Student: The target is the OmpA-like domain of MotY, a sodium-type flagellar protein from Vibrio parahaemolyticus: YSFEDIAFTILHYERQGDQLTKASKKRLAQIADYVRHNQDIDLVLVATYTDSTDGKSESQSLSERRAESLRTYFESLGLPEDRIQVQGYGKRRPIADNGTPIGKDKNRRVVISLGRTQ

The starting design is a 93-residue minibinder: GFFTKEELEELDNLVVNAVRKLAPPDAPFEVGMFPNKEKNTVKFIVSVTTRGMSEEEKKKLMAELKKAVKETIEKFKKKKGADTKVTFRVFLL

Backbone model:
Amino acid sequence: YSFEDIAFTILHYERQGDQLTKASKKRLAQIADYVRHNQDIDLVLVATYTDSTDGKSESQSLSERRAESLRTYFESLGLPEDRIQVQGYGKRRPIADNGTPIGKDKNRRVVISLGRTQ
Amino acid sequence: GFFTKEELEELDNLVVNAVRKLAPPDAPFEVGMFPNKEKNTVKFIVSVTTRGMSEEEKKKLMAELKKAVKETIEKFKKKKGADTKVTFRVFLL
């Protein structure tokens, strides 16, 4: 994978539970492998989101737990803490219609950005 | 004191809007906001995809993004009378 191919990625969660989809788990492993083998990556930015099923406070808490799980994942690969920035946004910033099951699927997401010093 | 949750959300929305106005059409971008109440700081990280842009276009975009984000932060801090240190970094991807 080139940097341009992998530097900005959207991953999705299953409708139930706290699991990424099978395709998203595979993609996450590709991102992780890229970061492990490319020392010029000096930042992993992780933003997590929910659909609108729960209230603002509950959605915020869920997204924060998801964000921290991803921090732990990247730390387990040896990436220094100061290179990993994670934040949960709850149900803010929807990208699709929360009134449909497909739109909710799209909103249950993680955005992962990779930064290099420029 | 430190920003309230409502003030942090307002600031976040203002920064996102400033980036959206400058990002290339249909270009994905992300804004991370990282408050630290103990240090009285907020850090922003802005990532903007730039596929197909020349180096000259990227240089101009970087300057415009930095200016717009800085002005947004300064205006908000002045409006709220806040002494919180707010910093930012911009990545073109």

What does the site look like?

Tutor: The target offers a hydrophobic sheet surface around Phe8, Leu43 and Leu45, flanked by acidic Glu4 and Asp5 and basic Arg92 and Arg93. The binder lays three strands against it, with a helix near the arginines. All structures and binding changes here are computed predictions, not measurements. Each round makes substitutions in the baseline, the best binder so far.

Student: Binder Pro28 touches target Phe8; Phe34 covers target Leu45, Gln85, Val86 and Gln87; Leu93 meets target Phe3, Ala7 and Phe8. Would proline 28 to leucine, phenylalanine 34 to glutamine and leucine 93 to methionine be a gain or a loss?

Tutor: Neither one, as predicted. Leu28 keeps its contact, Gln34 retains only target Gln85, and Met93 loses target Phe3. The contacts don't explain why thinner packing is tolerated.

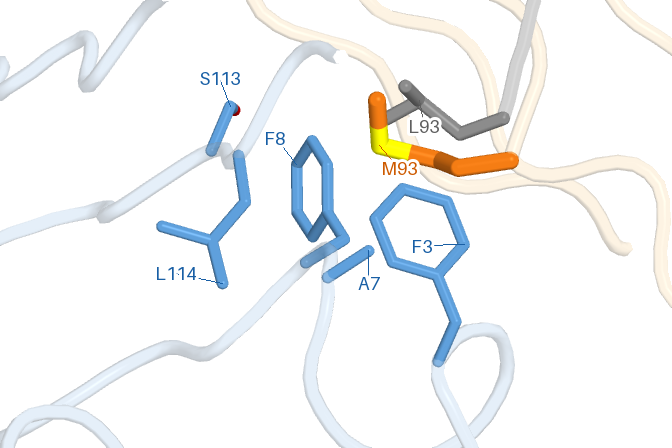
Leucine 93 to methionine near target Phe3, Ala7 and Phe8, with the old side chain gray, the new one orange and target residues blue. Throughout, dashed lines are the polar contacts of just the one model drawn; the discussion ignores those that don't recur across predictions.

Student: Binder Glu9 pairs with target Lys56 and touches Arg92, Val31 makes backbone hydrogen bonds to target Tyr89 and Arg93, and Thr49 meets target Phe8. What do glutamate 9 to aspartate, valine 31 to glutamate and threonine 49 to arginine do to affinity?

Tutor: Nothing meaningful; predicted affinity holds steady. Asp9 loses contact, while Arg49 stays against target Phe8. Glu31 gains a salt bridge to target Arg93 as binder Glu30 loses its own, possibly an even trade.

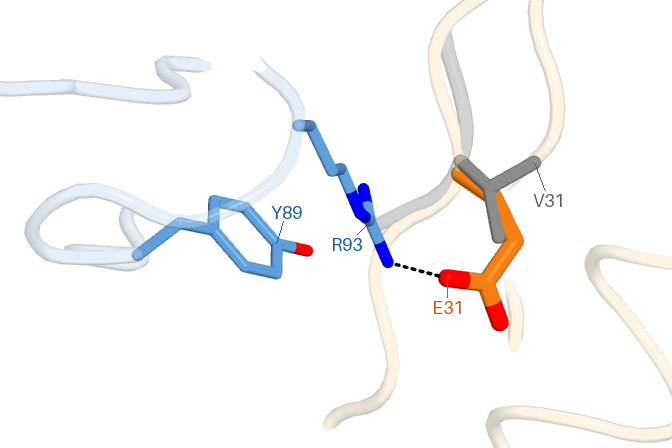
Valine 31 to glutamate, with target Tyr89 and Arg93.

Student: Binder Phe91 rests on target Leu43 and Gly115. Is binding impaired by phenylalanine 91 to tyrosine?

Tutor: Not at all; it's predicted to be enhanced, and this becomes the baseline. Tyr91 keeps those contacts and adds target Arg116. Preserving the ring while reaching a polar neighbour probably helps.

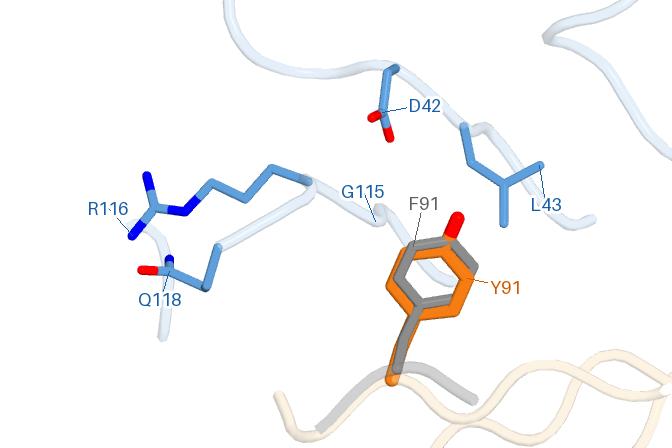
Phenylalanine 91 to tyrosine, with target Leu43, Gly115 and Arg116.

Student: Binder Phe29 only grazes target Phe8. If I introduce phenylalanine 29 to tryptophan, does binding go down?

Tutor: No, it holds steady in the model. The larger ring makes equally little contact, suggesting this side chain is peripheral.

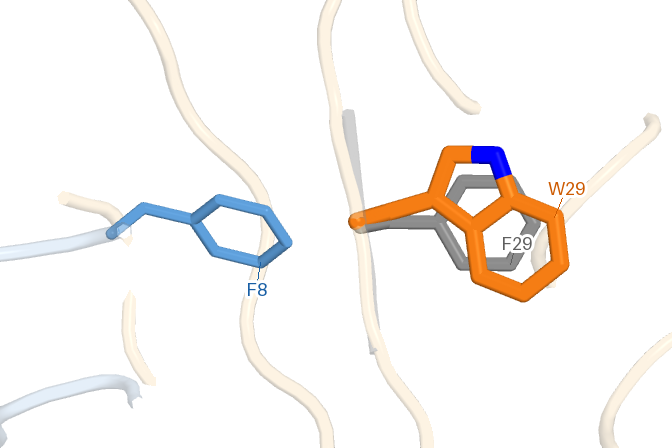
Phenylalanine 29 to tryptophan, beside target Phe8.

Student: Does glutamate 9 to valine, at the position contacting target Lys56 and Arg92, improve complementarity?

Tutor: No, predicted binding is unchanged. Valine still touches target Arg92 but cannot form the Lys56 salt bridge, which therefore looks dispensable.

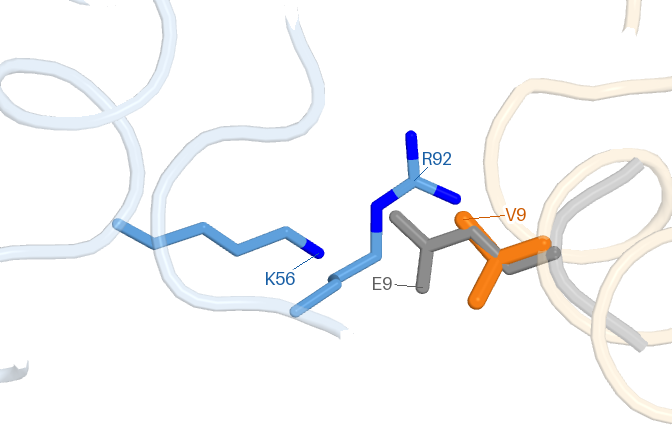
Glutamate 9 to valine, with target Lys56 and Arg92.

Student: Binder Glu30 lies against target Phe8, Ala47 and Val111, hydrogen-bonds to Tyr49 and pairs with Arg93. Binder Val31 bonds through its backbone, and Leu93 touches target Ala7 and Phe8. Is combining glutamate 30 to methionine, valine 31 to tryptophan and leucine 93 to tyrosine neutral?

Tutor: No, it's predicted to be highly detrimental. Met30 packs but loses both polar links, and Trp31 loses the backbone bond to target Tyr89. Those losses probably outweigh Tyr93's new hydrogen bonds to target Ser113 and Leu114, though this round isolates no substitution.

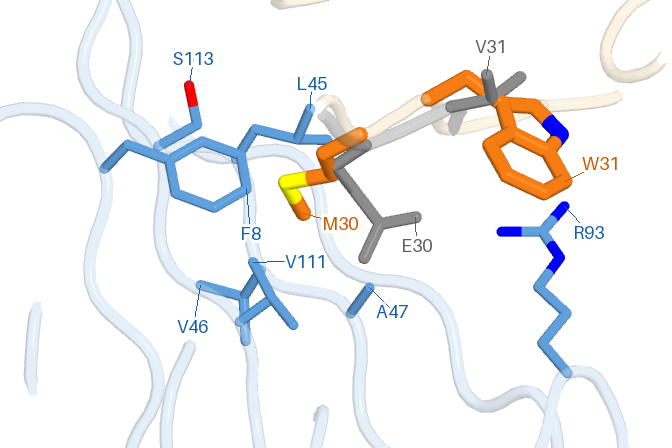
Glutamate 30 to methionine and valine 31 to tryptophan, with target Phe8, Ala47, Arg93 and Val111.

Student: Binder Asp12 forms salt bridges with target Arg92 and Arg93. Would aspartate 12 to tyrosine be a gain or a loss?

Tutor: Neither, by the prediction. Tyr12 lies against target Tyr89 and Arg92, and binder Glu9 now pairs with that arginine, perhaps compensating for the lost bridges.

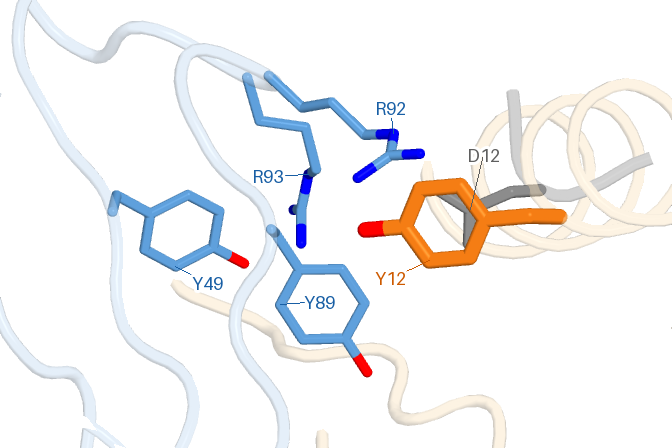
Aspartate 12 to tyrosine, with target Tyr89, Arg92 and Arg93.

Student: Binder Glu9 pairs with target Lys56, Phe29 skims target Phe8, and Glu30 links to target Tyr49 and Arg93. What do glutamate 9 to tyrosine, phenylalanine 29 to valine and glutamate 30 to tryptophan do to affinity?

Tutor: They lower predicted affinity sharply. Tyr9 engages target Arg92, and Val29 stays marginal. Trp30 spreads across the sheet without glutamate's polar partners, while binder Val31 loses its bond to target Tyr89. Bulk at position 30 may disturb the fit, although the other substitutions could contribute.

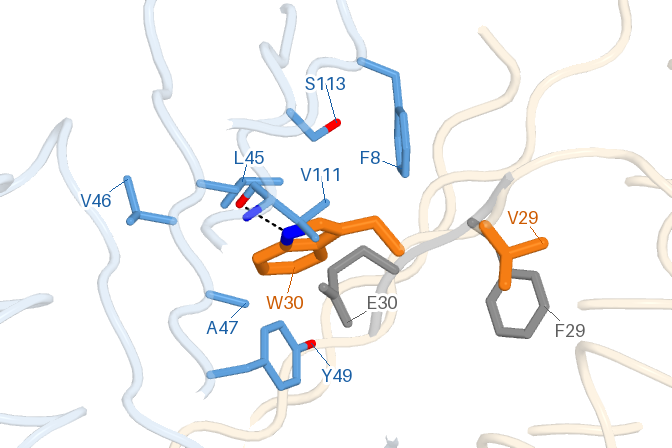
Glutamate 30 to tryptophan and phenylalanine 29 to valine, with target Phe8, Tyr49 and Val111.

Student: Binder Thr49 meets target Phe8, Arg51 pairs with target Glu4 and Asp5, and Gly52 brushes that Glu4. Is binding impaired by threonine 49 to methionine, arginine 51 to methionine and glycine 52 to histidine?

Tutor: Yes, impaired in the model. Met49 keeps its contact, but neither loop residue holds onto the target. Losing the positive charge, glycine's flexibility or both may be responsible.

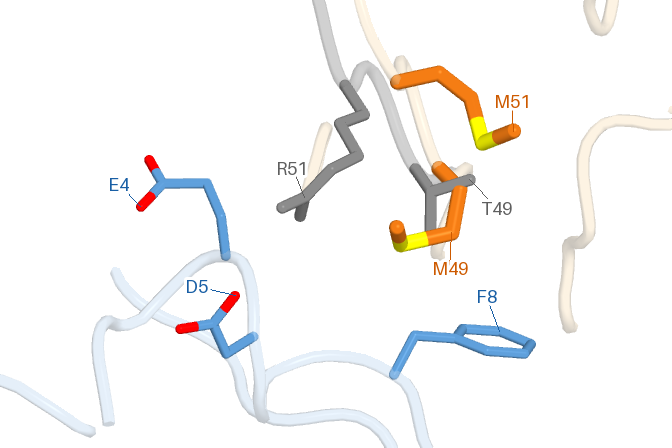
Threonine 49 to methionine and arginine 51 to methionine, with target Glu4, Asp5 and Phe8.

Student: Binder Val31 has backbone bonds to target Tyr89 and Arg93. If I introduce valine 31 to tryptophan alone, does binding go down?

Tutor: Yes, predicted binding drops. Trp31 keeps those bonds and leans on target Arg93, but binder Met33 loses its backbone bond to target Tyr89, and the binder's helix loses salt bridges. The large ring may displace its neighbours.

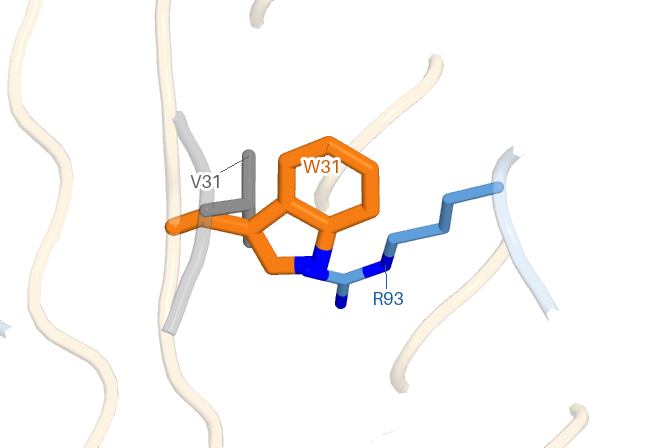
Valine 31 to tryptophan, beside target Arg93.

Student: Is arginine 51 to lysine, opposite target Glu4 and Asp5, a neutral change?

Tutor: Yes, neutral as computed. Lys51 makes no lasting contact, so those salt bridges seem unnecessary, though a nearby positive charge might still be useful.

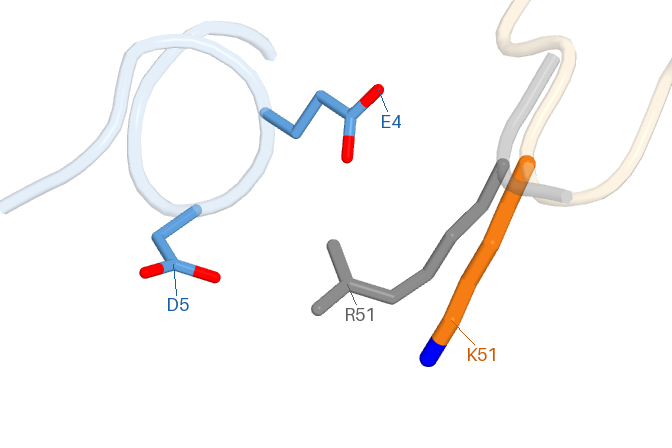
Arginine 51 to lysine, with target Glu4 and Asp5.

Student: Binder Met33 has a backbone bond to target Tyr89, Lys43 grazes target Gln85, and Ile45 covers target Leu43, Leu45 and Gln85. Do methionine 33 to histidine, lysine 43 to serine and isoleucine 45 to alanine improve complementarity?

Tutor: No, predicted binding worsens. His33 keeps the backbone bond, Ser43 has no stable contact, and Ala45 scarcely reaches the target leucines. Lost hydrophobic packing is a plausible cause, but isn't isolated.

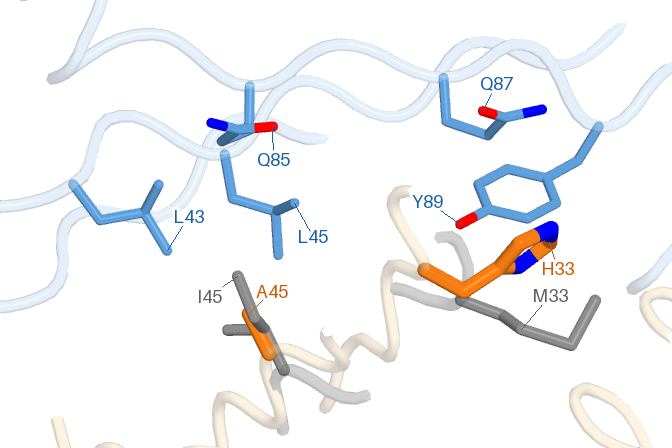
Isoleucine 45 to alanine and methionine 33 to histidine, with target Leu43, Leu45 and Tyr89.

Student: Binder Asp12 pairs with target Arg92 and Arg93, while Pro28 and, faintly, Phe29 touch target Phe8. Would aspartate 12 to tryptophan, proline 28 to tryptophan and phenylalanine 29 to methionine be a gain or a loss?

Tutor: A predicted loss. Trp12 covers target Tyr89 and both arginines, Trp28 adds target Ile10, and Met29 stays peripheral. However, binder Val31 loses its backbone bond to target Arg93, suggesting the added bulk shifts the strand.

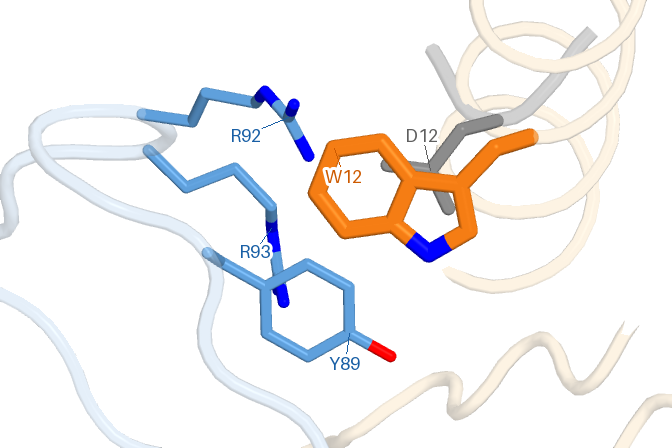
Aspartate 12 to tryptophan, with target Tyr89, Arg92 and Arg93.

Student: Back at the backbone bonds to target Tyr89 and Arg93, what does valine 31 to glutamate alone do to affinity?

Tutor: Nothing meaningful in the prediction. Glu31 preserves them and pairs with target Arg93, but binder Asp12 loses its bridge to target Arg92, perhaps cancelling any benefit.

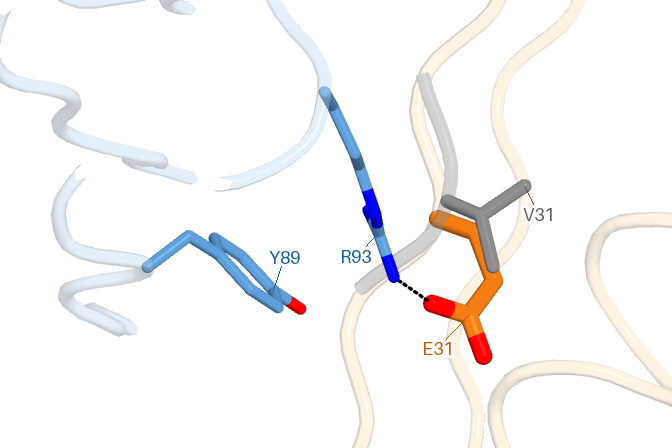
Valine 31 to glutamate, beside target Tyr89 and Arg93.

Student: At that same position, is binding impaired by valine 31 to aspartate?

Tutor: Yes, slightly, the model predicts. Aspartate keeps the backbone bonds and trades salt bridges as glutamate does, while binder Ile45 slips off target Leu45. Aspartate generally suits strands less well, which may explain the difference.

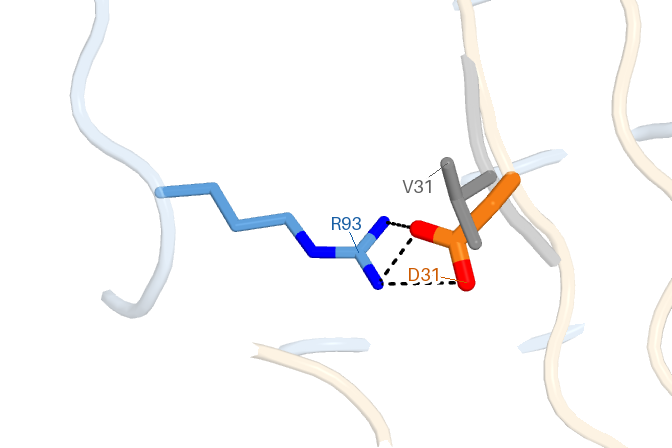
Valine 31 to aspartate, beside target Arg93.

Student: Binder Glu6 has no regular target partner, Pro28 touches target Phe8, and Met33 bonds to target Tyr89. If I introduce glutamate 6 to aspartate, proline 28 to leucine and methionine 33 to glutamine, does binding go down?

Tutor: No, predicted binding goes up, and all three join the baseline. Their contacts are unchanged and don't explain the gain. Leucine may suit the strand better than proline, though it also appears in an earlier neutral combination.

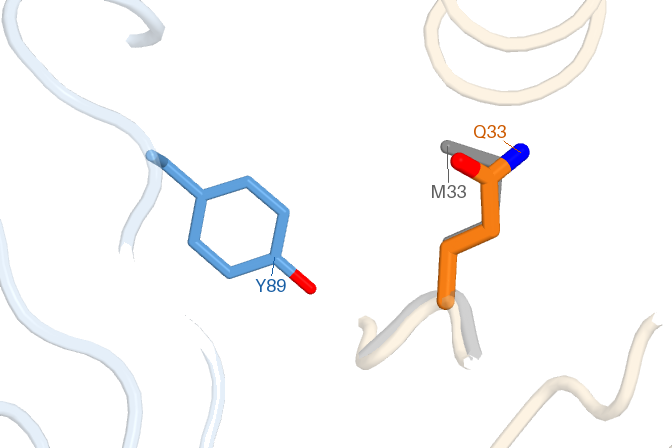
Methionine 33 to glutamine, beside target Tyr89.

Student: Binder Gln33 keeps that backbone bond, Ser47 now hydrogen-bonds to target Ser113, and Tyr91 to target Asp42. Do glutamine 33 to methionine, serine 47 to alanine and tyrosine 91 to phenylalanine improve complementarity?

Tutor: No, modelled binding is unchanged. Both hydroxyl bonds disappear, but Met33 keeps the backbone bond and Phe91 covers target Leu43, Gly115 and Arg116. That packing may matter more than tyrosine's hydroxyl.

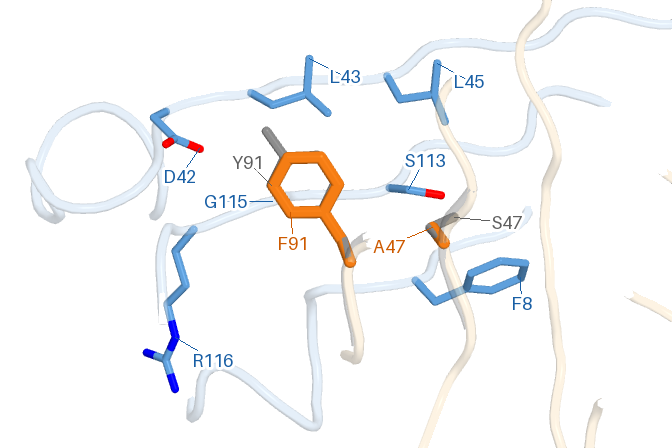
Tyrosine 91 to phenylalanine and serine 47 to alanine, with target Asp42, Leu43, Ser113 and Arg116.

Student: Binder Arg89 forms a salt bridge with target Asp42. Is arginine 89 to lysine neutral?

Tutor: Yes, it's predicted to be neutral. Binder Lys89 and Tyr91 give up their bonds to target Asp42 and touch target Thr117, apparently a comparable arrangement.

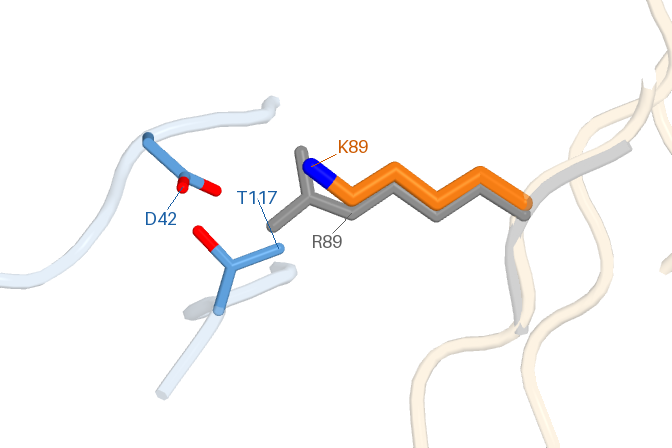
Arginine 89 to lysine, with target Asp42 and Thr117.

Student: Binder Asp26 lacks a stable contact, Ser47 bonds to target Ser113, and Arg89 pairs with target Asp42. Would aspartate 26 to glycine, serine 47 to threonine and arginine 89 to lysine be a gain or a loss?

Tutor: A predicted gain, and all three are carried forward. Thr47 keeps the hydrogen bond and also presses against target Ser113, binder Glu30 reaches target Leu45, and neither Gly26 nor Lys89 holds the target. Threonine's extra methyl may tighten the fit, or glycine may relax the loop; neither is tested alone.

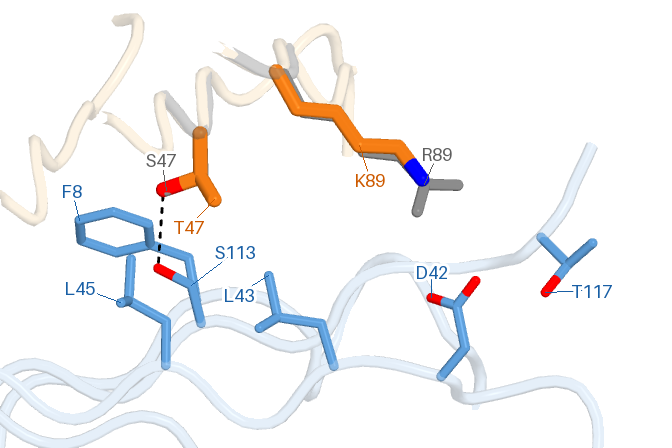
Serine 47 to threonine and arginine 89 to lysine, with target Asp42, Leu45 and Ser113.

Student: Which design ranks best overall?

Tutor: That baseline, which has a confidently modelled interface and is predicted to bind far better than the start: GFFTKDELEELDNLVVNAVRKLAPPGALFEVGQFPNKEKNTVKFIVTVTTRGMSEEEKKKLMAELKKAVKETIEKFKKKKGADTKVTFKVYLL

It differs from the start by carrying Asp6, Gly26, Leu28, Gln33, Thr47, Lys89 and Tyr91.

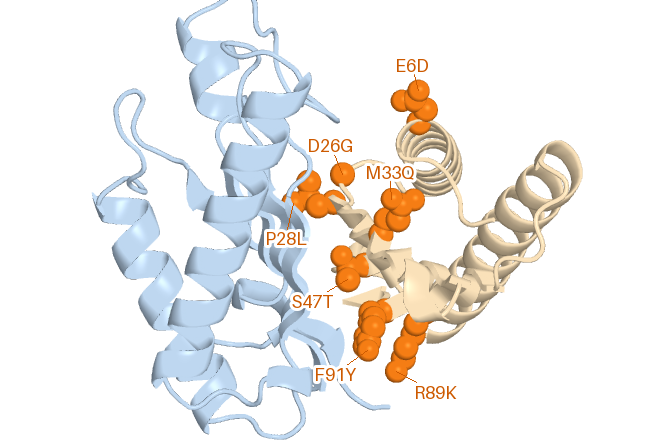
The final complex, with the target pale blue, the binder pale orange and side chains that differ from the start as orange spheres.

Student: So what does this target want from a binder?

Tutor: The predictions favor a first strand held by backbone bonds from binder positions 31 and 33 to target Tyr89 and Arg93. Valine or glutamate serves at 31, and glutamine or methionine at 33. They favor keeping binder Glu30, which combines packing with polar links to target Tyr49 and Arg93; both combinations replacing it fare far worse.

Across the sheet, the favored design places binder Leu28 and Leu93 on target Phe8, hydrophobic Ile45 on target Leu43 and Leu45, small Thr47 against target Ser113, and an aromatic ring at 91 reaching target Arg116. Individual salt bridges from binder positions 9, 12, 51 and 89 appear replaceable.

The predictions disfavor tryptophan at binder position 31 and, slightly, aspartate. They also disfavor combinations that shrink Ile45, put tryptophans at 12 and 28, or replace both Arg51 and Gly52. Extra contact from a bulky side chain seems a poor trade when it disturbs the strand's backbone bonds.